Designing a Minibinder for Cas2

How can a small helical protein satisfy a surface where greasy side chains, exposed backbone and charges of both signs lie close together? That was the problem posed by this site on Cas2, a CRISPR-associated endonuclease from Frankiaceae. Every structure and binding outcome described here came from computation, and none was measured.

The target sequence was: MTEPDGRFLVSFDVSSDRRRRKVATALERHGPKVLRSVYDLDLSVGRLDRLAARLTGLVEPDDHIVIVPYCPRCRQ

The starting binder, 93 residues long, was: PLDAFLRFLKRLEDELRREARRRAKKAKTPAEKRRAADEAIRSLAREFERGIRREEERFRRAAPSSGESRLLRAALRFAYVTILRQAVRDVLN

In silico complex, binder last:
């Protein structure tokens, strides 16, 4: 059973340029870049969970990723 | 209101990266490069802080719920801090 897609804003602070590019590559499959380190994603919560697991494998303890759901009506 | 906040952050990102690179062109050591980035941040600090507060307030007033508003504002504040940190990292690398 496929869950409906949701909208998520993902912001990341990764100190290594190599790791930052890997995170960006993983995110851009699911939505456009808004800022150098912020992506606007469109995917189901189930797919987001799998993406988050993959991102965890890409980062180091000092890196930070923030994922926040938002209602599309908040985009003006 | 989210789009307006994101557009402000994009302008801030572009302006800071440009200013930090401009100041770092003369820098030869890591310490000088770090100082150049810090000076760029400091020179724009008042503008940045005023703008961030304005956008946070506009977003707070327009958001459909206070809980969602708080989470999004926190994420946007995190993005702002990341822009500042990246400007320093860029000149050091």

The binder met the target mainly through its first and third helices. Each trial mutated the baseline, meaning the best design up to that point.

Trial 1 changed Arg17 to His in the binder's first helix, where the arginine lay against the target's Arg36. The mutation was predicted to strengthen binding, and it entered the baseline. His17 kept that contact and added a hydrogen bond, probably also easing repulsion between positive charges. Elsewhere, binder Glu68 and Gln86 settled against target Tyr70 and Arg20, respectively, while binder Asp90 lost its salt bridge to Arg36.

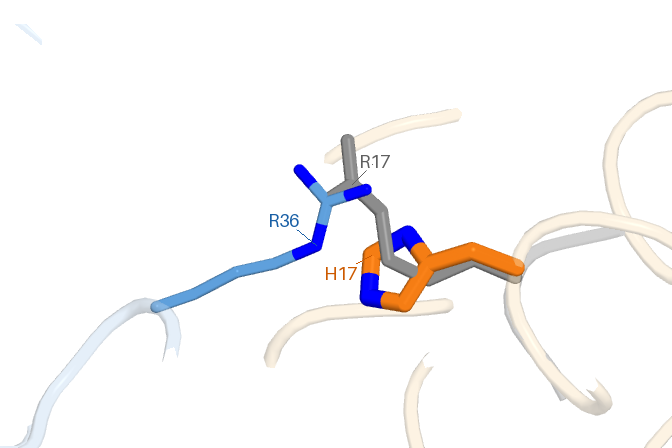
Arg17 to His beside target Arg36, with the old side chain gray, the new one orange and the target blue. Dashes in these pictures mark polar contacts in a single prediction; the text goes by what most predictions agree on, which may be fewer bonds.

Trial 2 changed Thr82 to Val in the third helix, at a position resting on target Asp13. Predicted binding was about the same, so the baseline stayed. Valine, similar in size and shape, still touched Asp13, suggesting that the threonine hydroxyl contributed little.

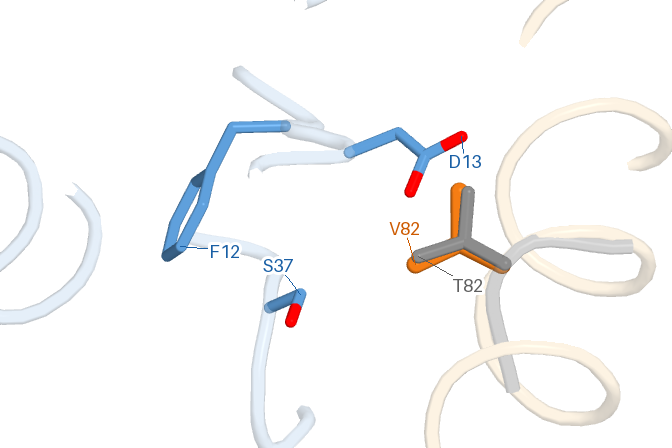
Thr82 to Val, with target Phe12, Asp13 and Ser37.

Trial 3 combined Glu13 to Leu with Glu68 to Phe. Glu13 lay against target Leu35 and Arg36 and hydrogen-bonded to the Arg36 backbone; Glu68, in the third helix, touched target Tyr70 and bonded to the Cys71 backbone. By the model, this variant was far less likely to bind, and it had no reliable placement. Neither new side chain could make those hydrogen bonds, a plausible cause, though the trial did not separate the mutations.

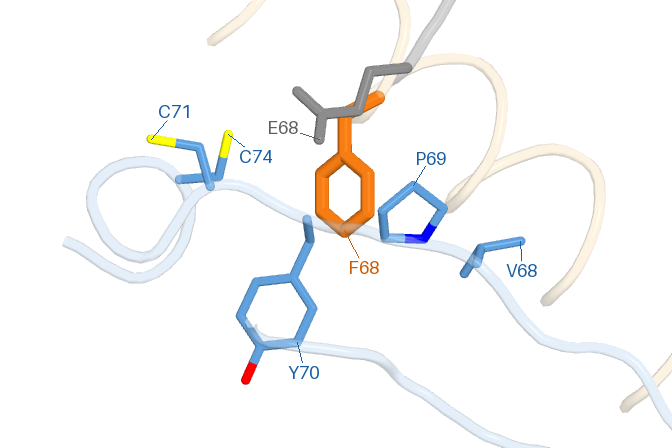
Glu68 to Phe, overlaid on the baseline pose, with target Tyr70 and Cys71.

Trial 4 paired Leu2 to Phe with Phe78 to Tyr. Leu2, opening the first helix, touched target Tyr70 and Arg75 and shared a backbone hydrogen bond with Cys74. Phe78, in the third helix, sat among target Ser11, Phe12, Asp13, His64 and Val66. Predicted binding weakened sharply, and no trustworthy complex emerged. Added bulk at either site might have been responsible.

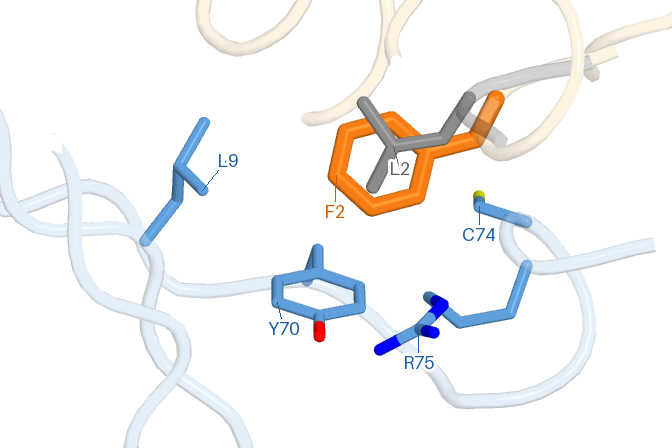
Leu2 to Phe, with target Leu9, Tyr70, Cys74 and Arg75.

Trial 5 changed Leu71 to Ala, shortening a third-helix side chain that only grazed target Val68. The design was about as likely to bind, by the model, and the baseline kept leucine. Alanine also just brushed Val68, consistent with a position at the margin of the interface.

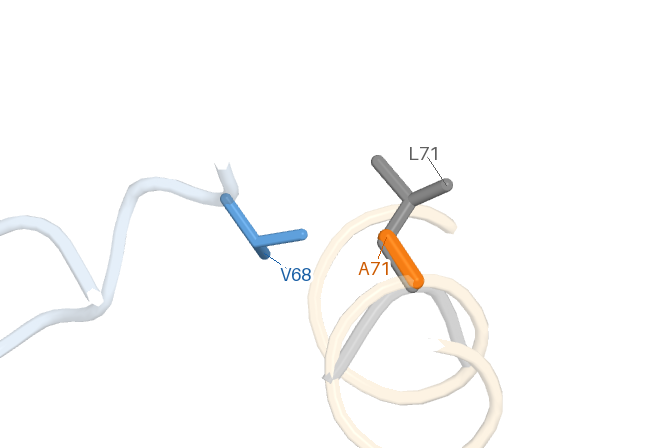
Leu71 to Ala, with target Val68.

Trial 6 changed the neighboring Leu72 to Phe, where leucine nestled against target Val68 and Tyr70. This was predicted to weaken binding greatly. The ring kept those partners and reached target Pro69, but binder Glu68 lost its packing against Tyr70. The larger side chain may have disturbed an already close fit.

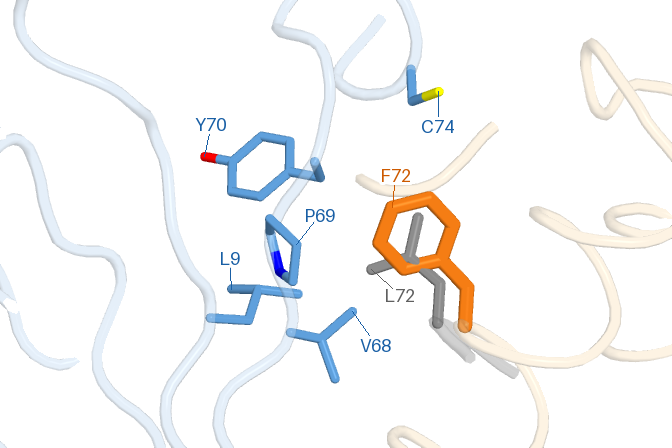
Leu72 to Phe, with target Val68, Pro69 and Tyr70.

Trial 7 joined Leu72 to Phe with Asp3 to Glu, at a first-helix position salt-bridged to target Arg75. The model again made binding much less likely. Glu3 kept the bridge and shared a backbone hydrogen bond with Arg75, while Phe72 extended to target Pro69 and Cys74. Binder Pro1 came away from Cys74, and Glu68 from Tyr70. Since Phe72 alone had been so costly, the effect of Glu3 remained unclear.

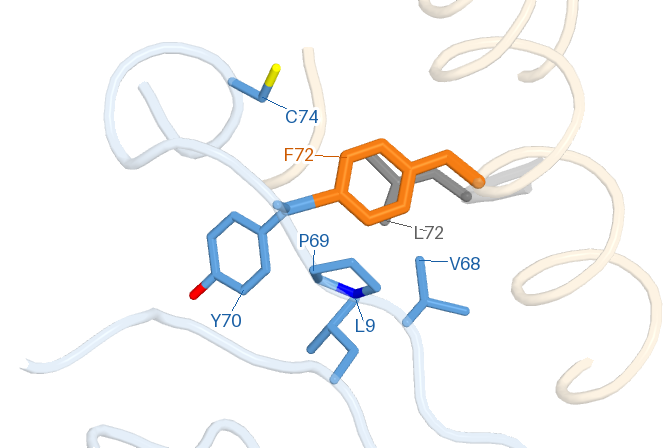
Leu72 to Phe, with target Val68, Pro69, Tyr70 and Cys74.

Trial 8 introduced Leu2 to Tyr, beside target Tyr70 and Arg75, and Leu71 to Phe, at the fringe of target Val68. A large loss of binding was predicted, with no dependable pose to inspect. Crowding by an aromatic ring was possible, but neither mutation could be singled out.

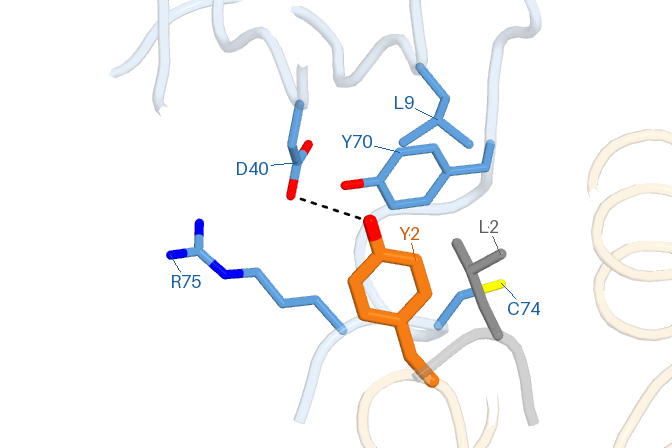
Leu2 to Tyr, with target Leu9, Tyr70, Cys74 and Arg75.

Trial 9 changed Phe78 to Thr, replacing the ring that spanned target Ser11 through Asp13, His64 and Val66. The variant was far less likely to bind, by the model. Threonine made only glancing contact with Ser11 and Val66, although binder Asp90 regained its bridge to target Arg36. A short side chain apparently could not cover this broad patch of strands.

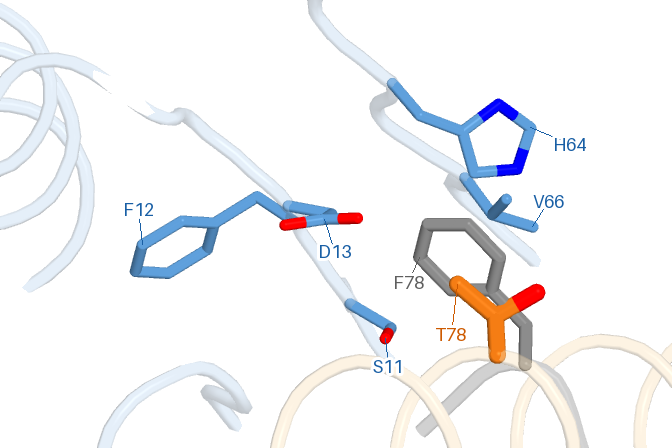
Phe78 to Thr, with target Ser11, Phe12, Asp13, His64 and Val66.

Trial 10 combined Pro1 to Tyr, at the binder's tip against target Cys74, with Glu13 to Val, beside target Leu35 and Arg36. Together they were predicted to weaken binding severely, and the binder's position became uncertain. Valine could not reproduce glutamate's hydrogen bond to the target backbone, though the tyrosine might also have interfered.

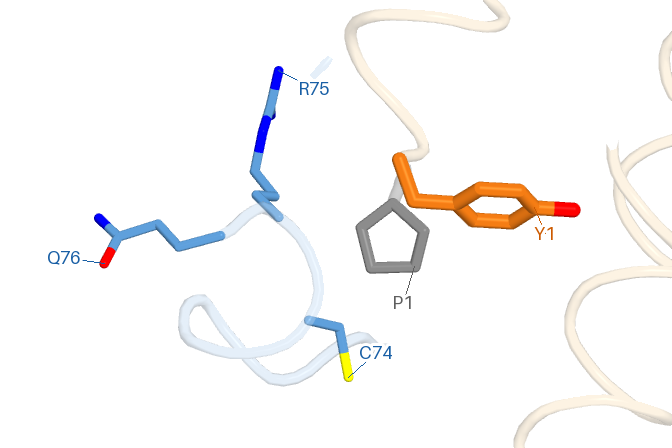
Pro1 to Tyr, overlaid on the baseline pose, with target Cys74, Arg75 and Gln76.

Trial 11 made Glu13 to Leu alone, at that same target loop. Binding became far less likely in the model, again without a credible pose. This mutation was therefore sufficient for a loss like that in trial 3. All the hydrophobic replacements here pointed to a need for the carboxylate, which could accept a backbone hydrogen bond and offset the charge of target Arg36.

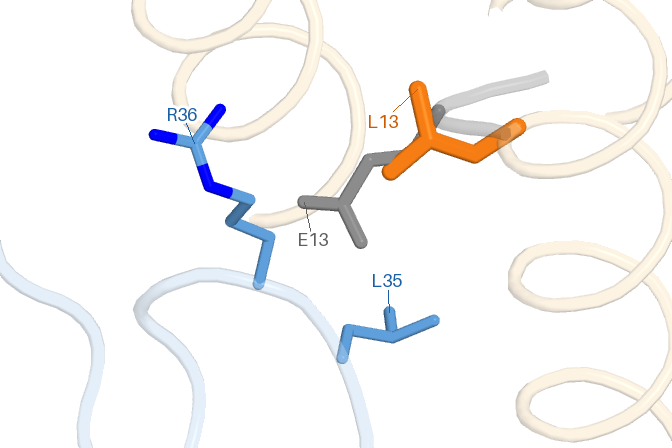
Glu13 to Leu, with target Leu35 and Arg36.

Trial 12 changed Leu6 to Met, where the first helix leaned on target Val34. Predicted binding fell steeply. Methionine additionally reached target Leu35 and Val38, but among other shifts, binder Phe78 lost contact with target Asp13, and binder Gln86 with target Arg20. The longer chain may have nudged the binder out of register, though the contacts did not clearly explain so large a loss.

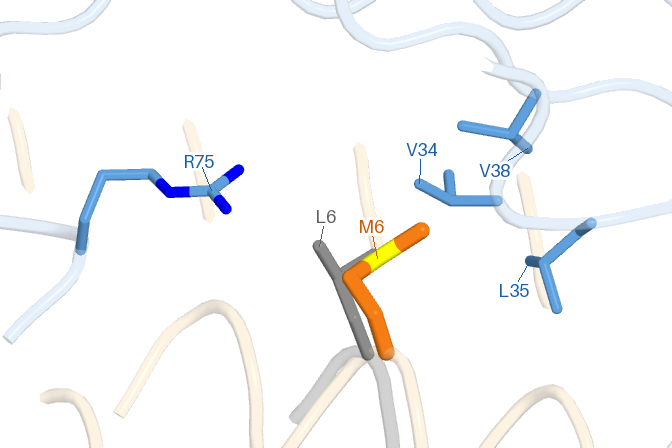
Leu6 to Met, with target Val34, Leu35 and Val38.

Trial 13 isolated Leu2 to Tyr, at the contact with target Tyr70, Cys74 and Arg75. It was predicted to weaken binding greatly. Tyrosine retained those contacts and reached target Leu9, yet binder Pro1, Asp3 and Glu13 lost their packing against target Cys74, Arg75 and Leu35, respectively. The ring probably displaced the first helix, which would also fit trials 4 and 8.

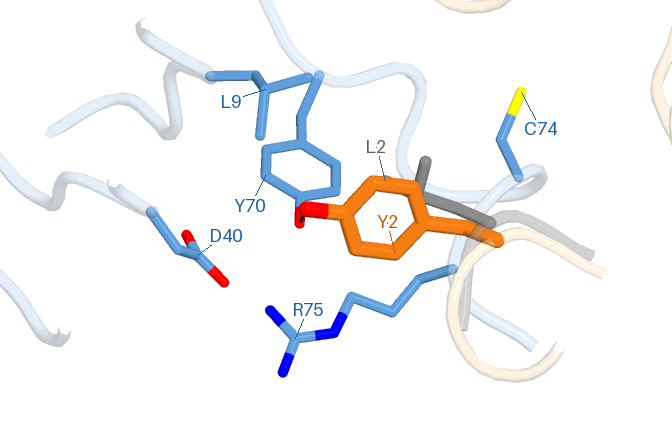
Leu2 to Tyr, with target Leu9, Asp40, Tyr70, Cys74 and Arg75.

Trial 14 changed Thr82 to Arg, against target Asp13. By the model, the result was much less likely to bind, and its pose was unresolved. Although arginine could in principle pair with aspartate, the earlier tolerance of valine suggested a space suited to a small side chain.

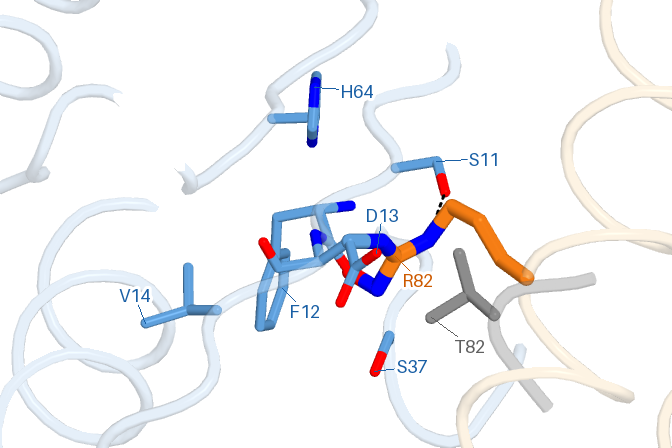
Thr82 to Arg, with target Ser11, Asp13, Ser37 and His64.

Trial 15 paired Glu68 to Asp with Arg89 to Glu. Glu68 engaged target Tyr70 and the Cys71 backbone, while Arg89, late in the third helix, bridged to target Asp13 and touched Ser15. The prediction was for far weaker binding. Asp68 held no lasting contact, and Glu89 paired with target Arg20 instead. Shorter reach, the lost bridge to Asp13, or both could have been the cause.

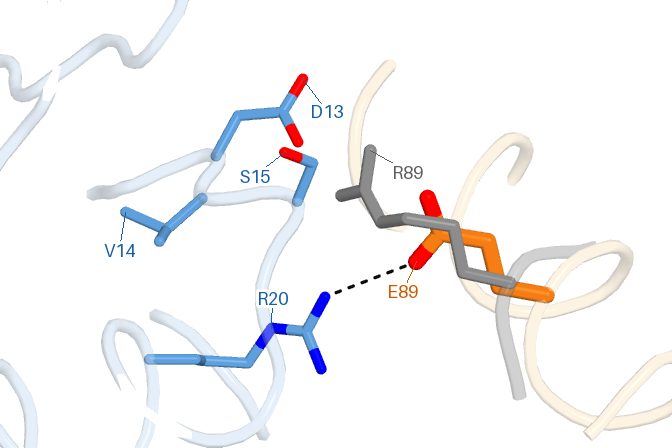
Arg89 to Glu, with target Asp13, Ser15 and Arg20.

Trial 16 combined Arg85 to Lys with Gln86 to Asn in the third helix. Arg85 formed a salt bridge with target Asp13, and Gln86 rested on target Arg20. The pair was predicted to strengthen binding and was carried forward. Lys85 preserved the bridge and Asn86 hydrogen-bonded to target Ser37, although binder Arg89 now lay near the like charge of Arg20. The smaller side chains perhaps fitted this polar patch better, but neither was tested alone.

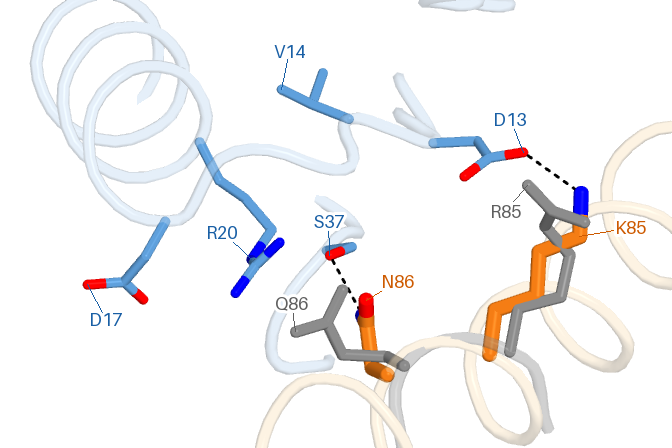
Arg85 to Lys and Gln86 to Asn, with target Asp13, Arg20 and Ser37.

The best design thus carried Arg17 to His, Arg85 to Lys and Gln86 to Asn. By the model, it was far more likely to bind than the starting design, and its interface was predicted with confidence.

Its sequence was: PLDAFLRFLKRLEDELHREARRRAKKAKTPAEKRRAADEAIRSLAREFERGIRREEERFRRAAPSSGESRLLRAALRFAYVTILKNAVRDVLN

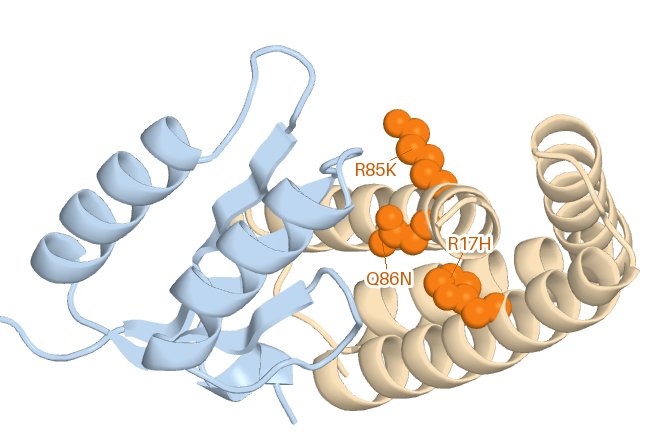
The final complex, with the target pale blue, the binder pale orange and the mutated side chains as orange spheres.

What, then, did this target want? For packing, the predictions favored a broad ring at binder position 78, over the target's strands, and leucines at 2, 6 and 72. For polar contacts, they favored binder Glu13 and His17 at target Arg36, with Lys85 and Arg89 around target Asp13 and Asn86 facing target Ser37. Binder Glu68 reached the target backbone, though positions 68, 85, 86 and 89 were only ever changed alongside another mutation. Position 82 accepted compact threonine or valine, and position 71 tolerated alanine.

The predictions argued against hydrophobic residues at 13, a short side chain at 78, arginine at 82, methionine at 6, and aromatic rings at 2 or 72. At those leucine positions, side chains that touched more of the target still gave weaker predicted binding, apparently because they unsettled contacts elsewhere.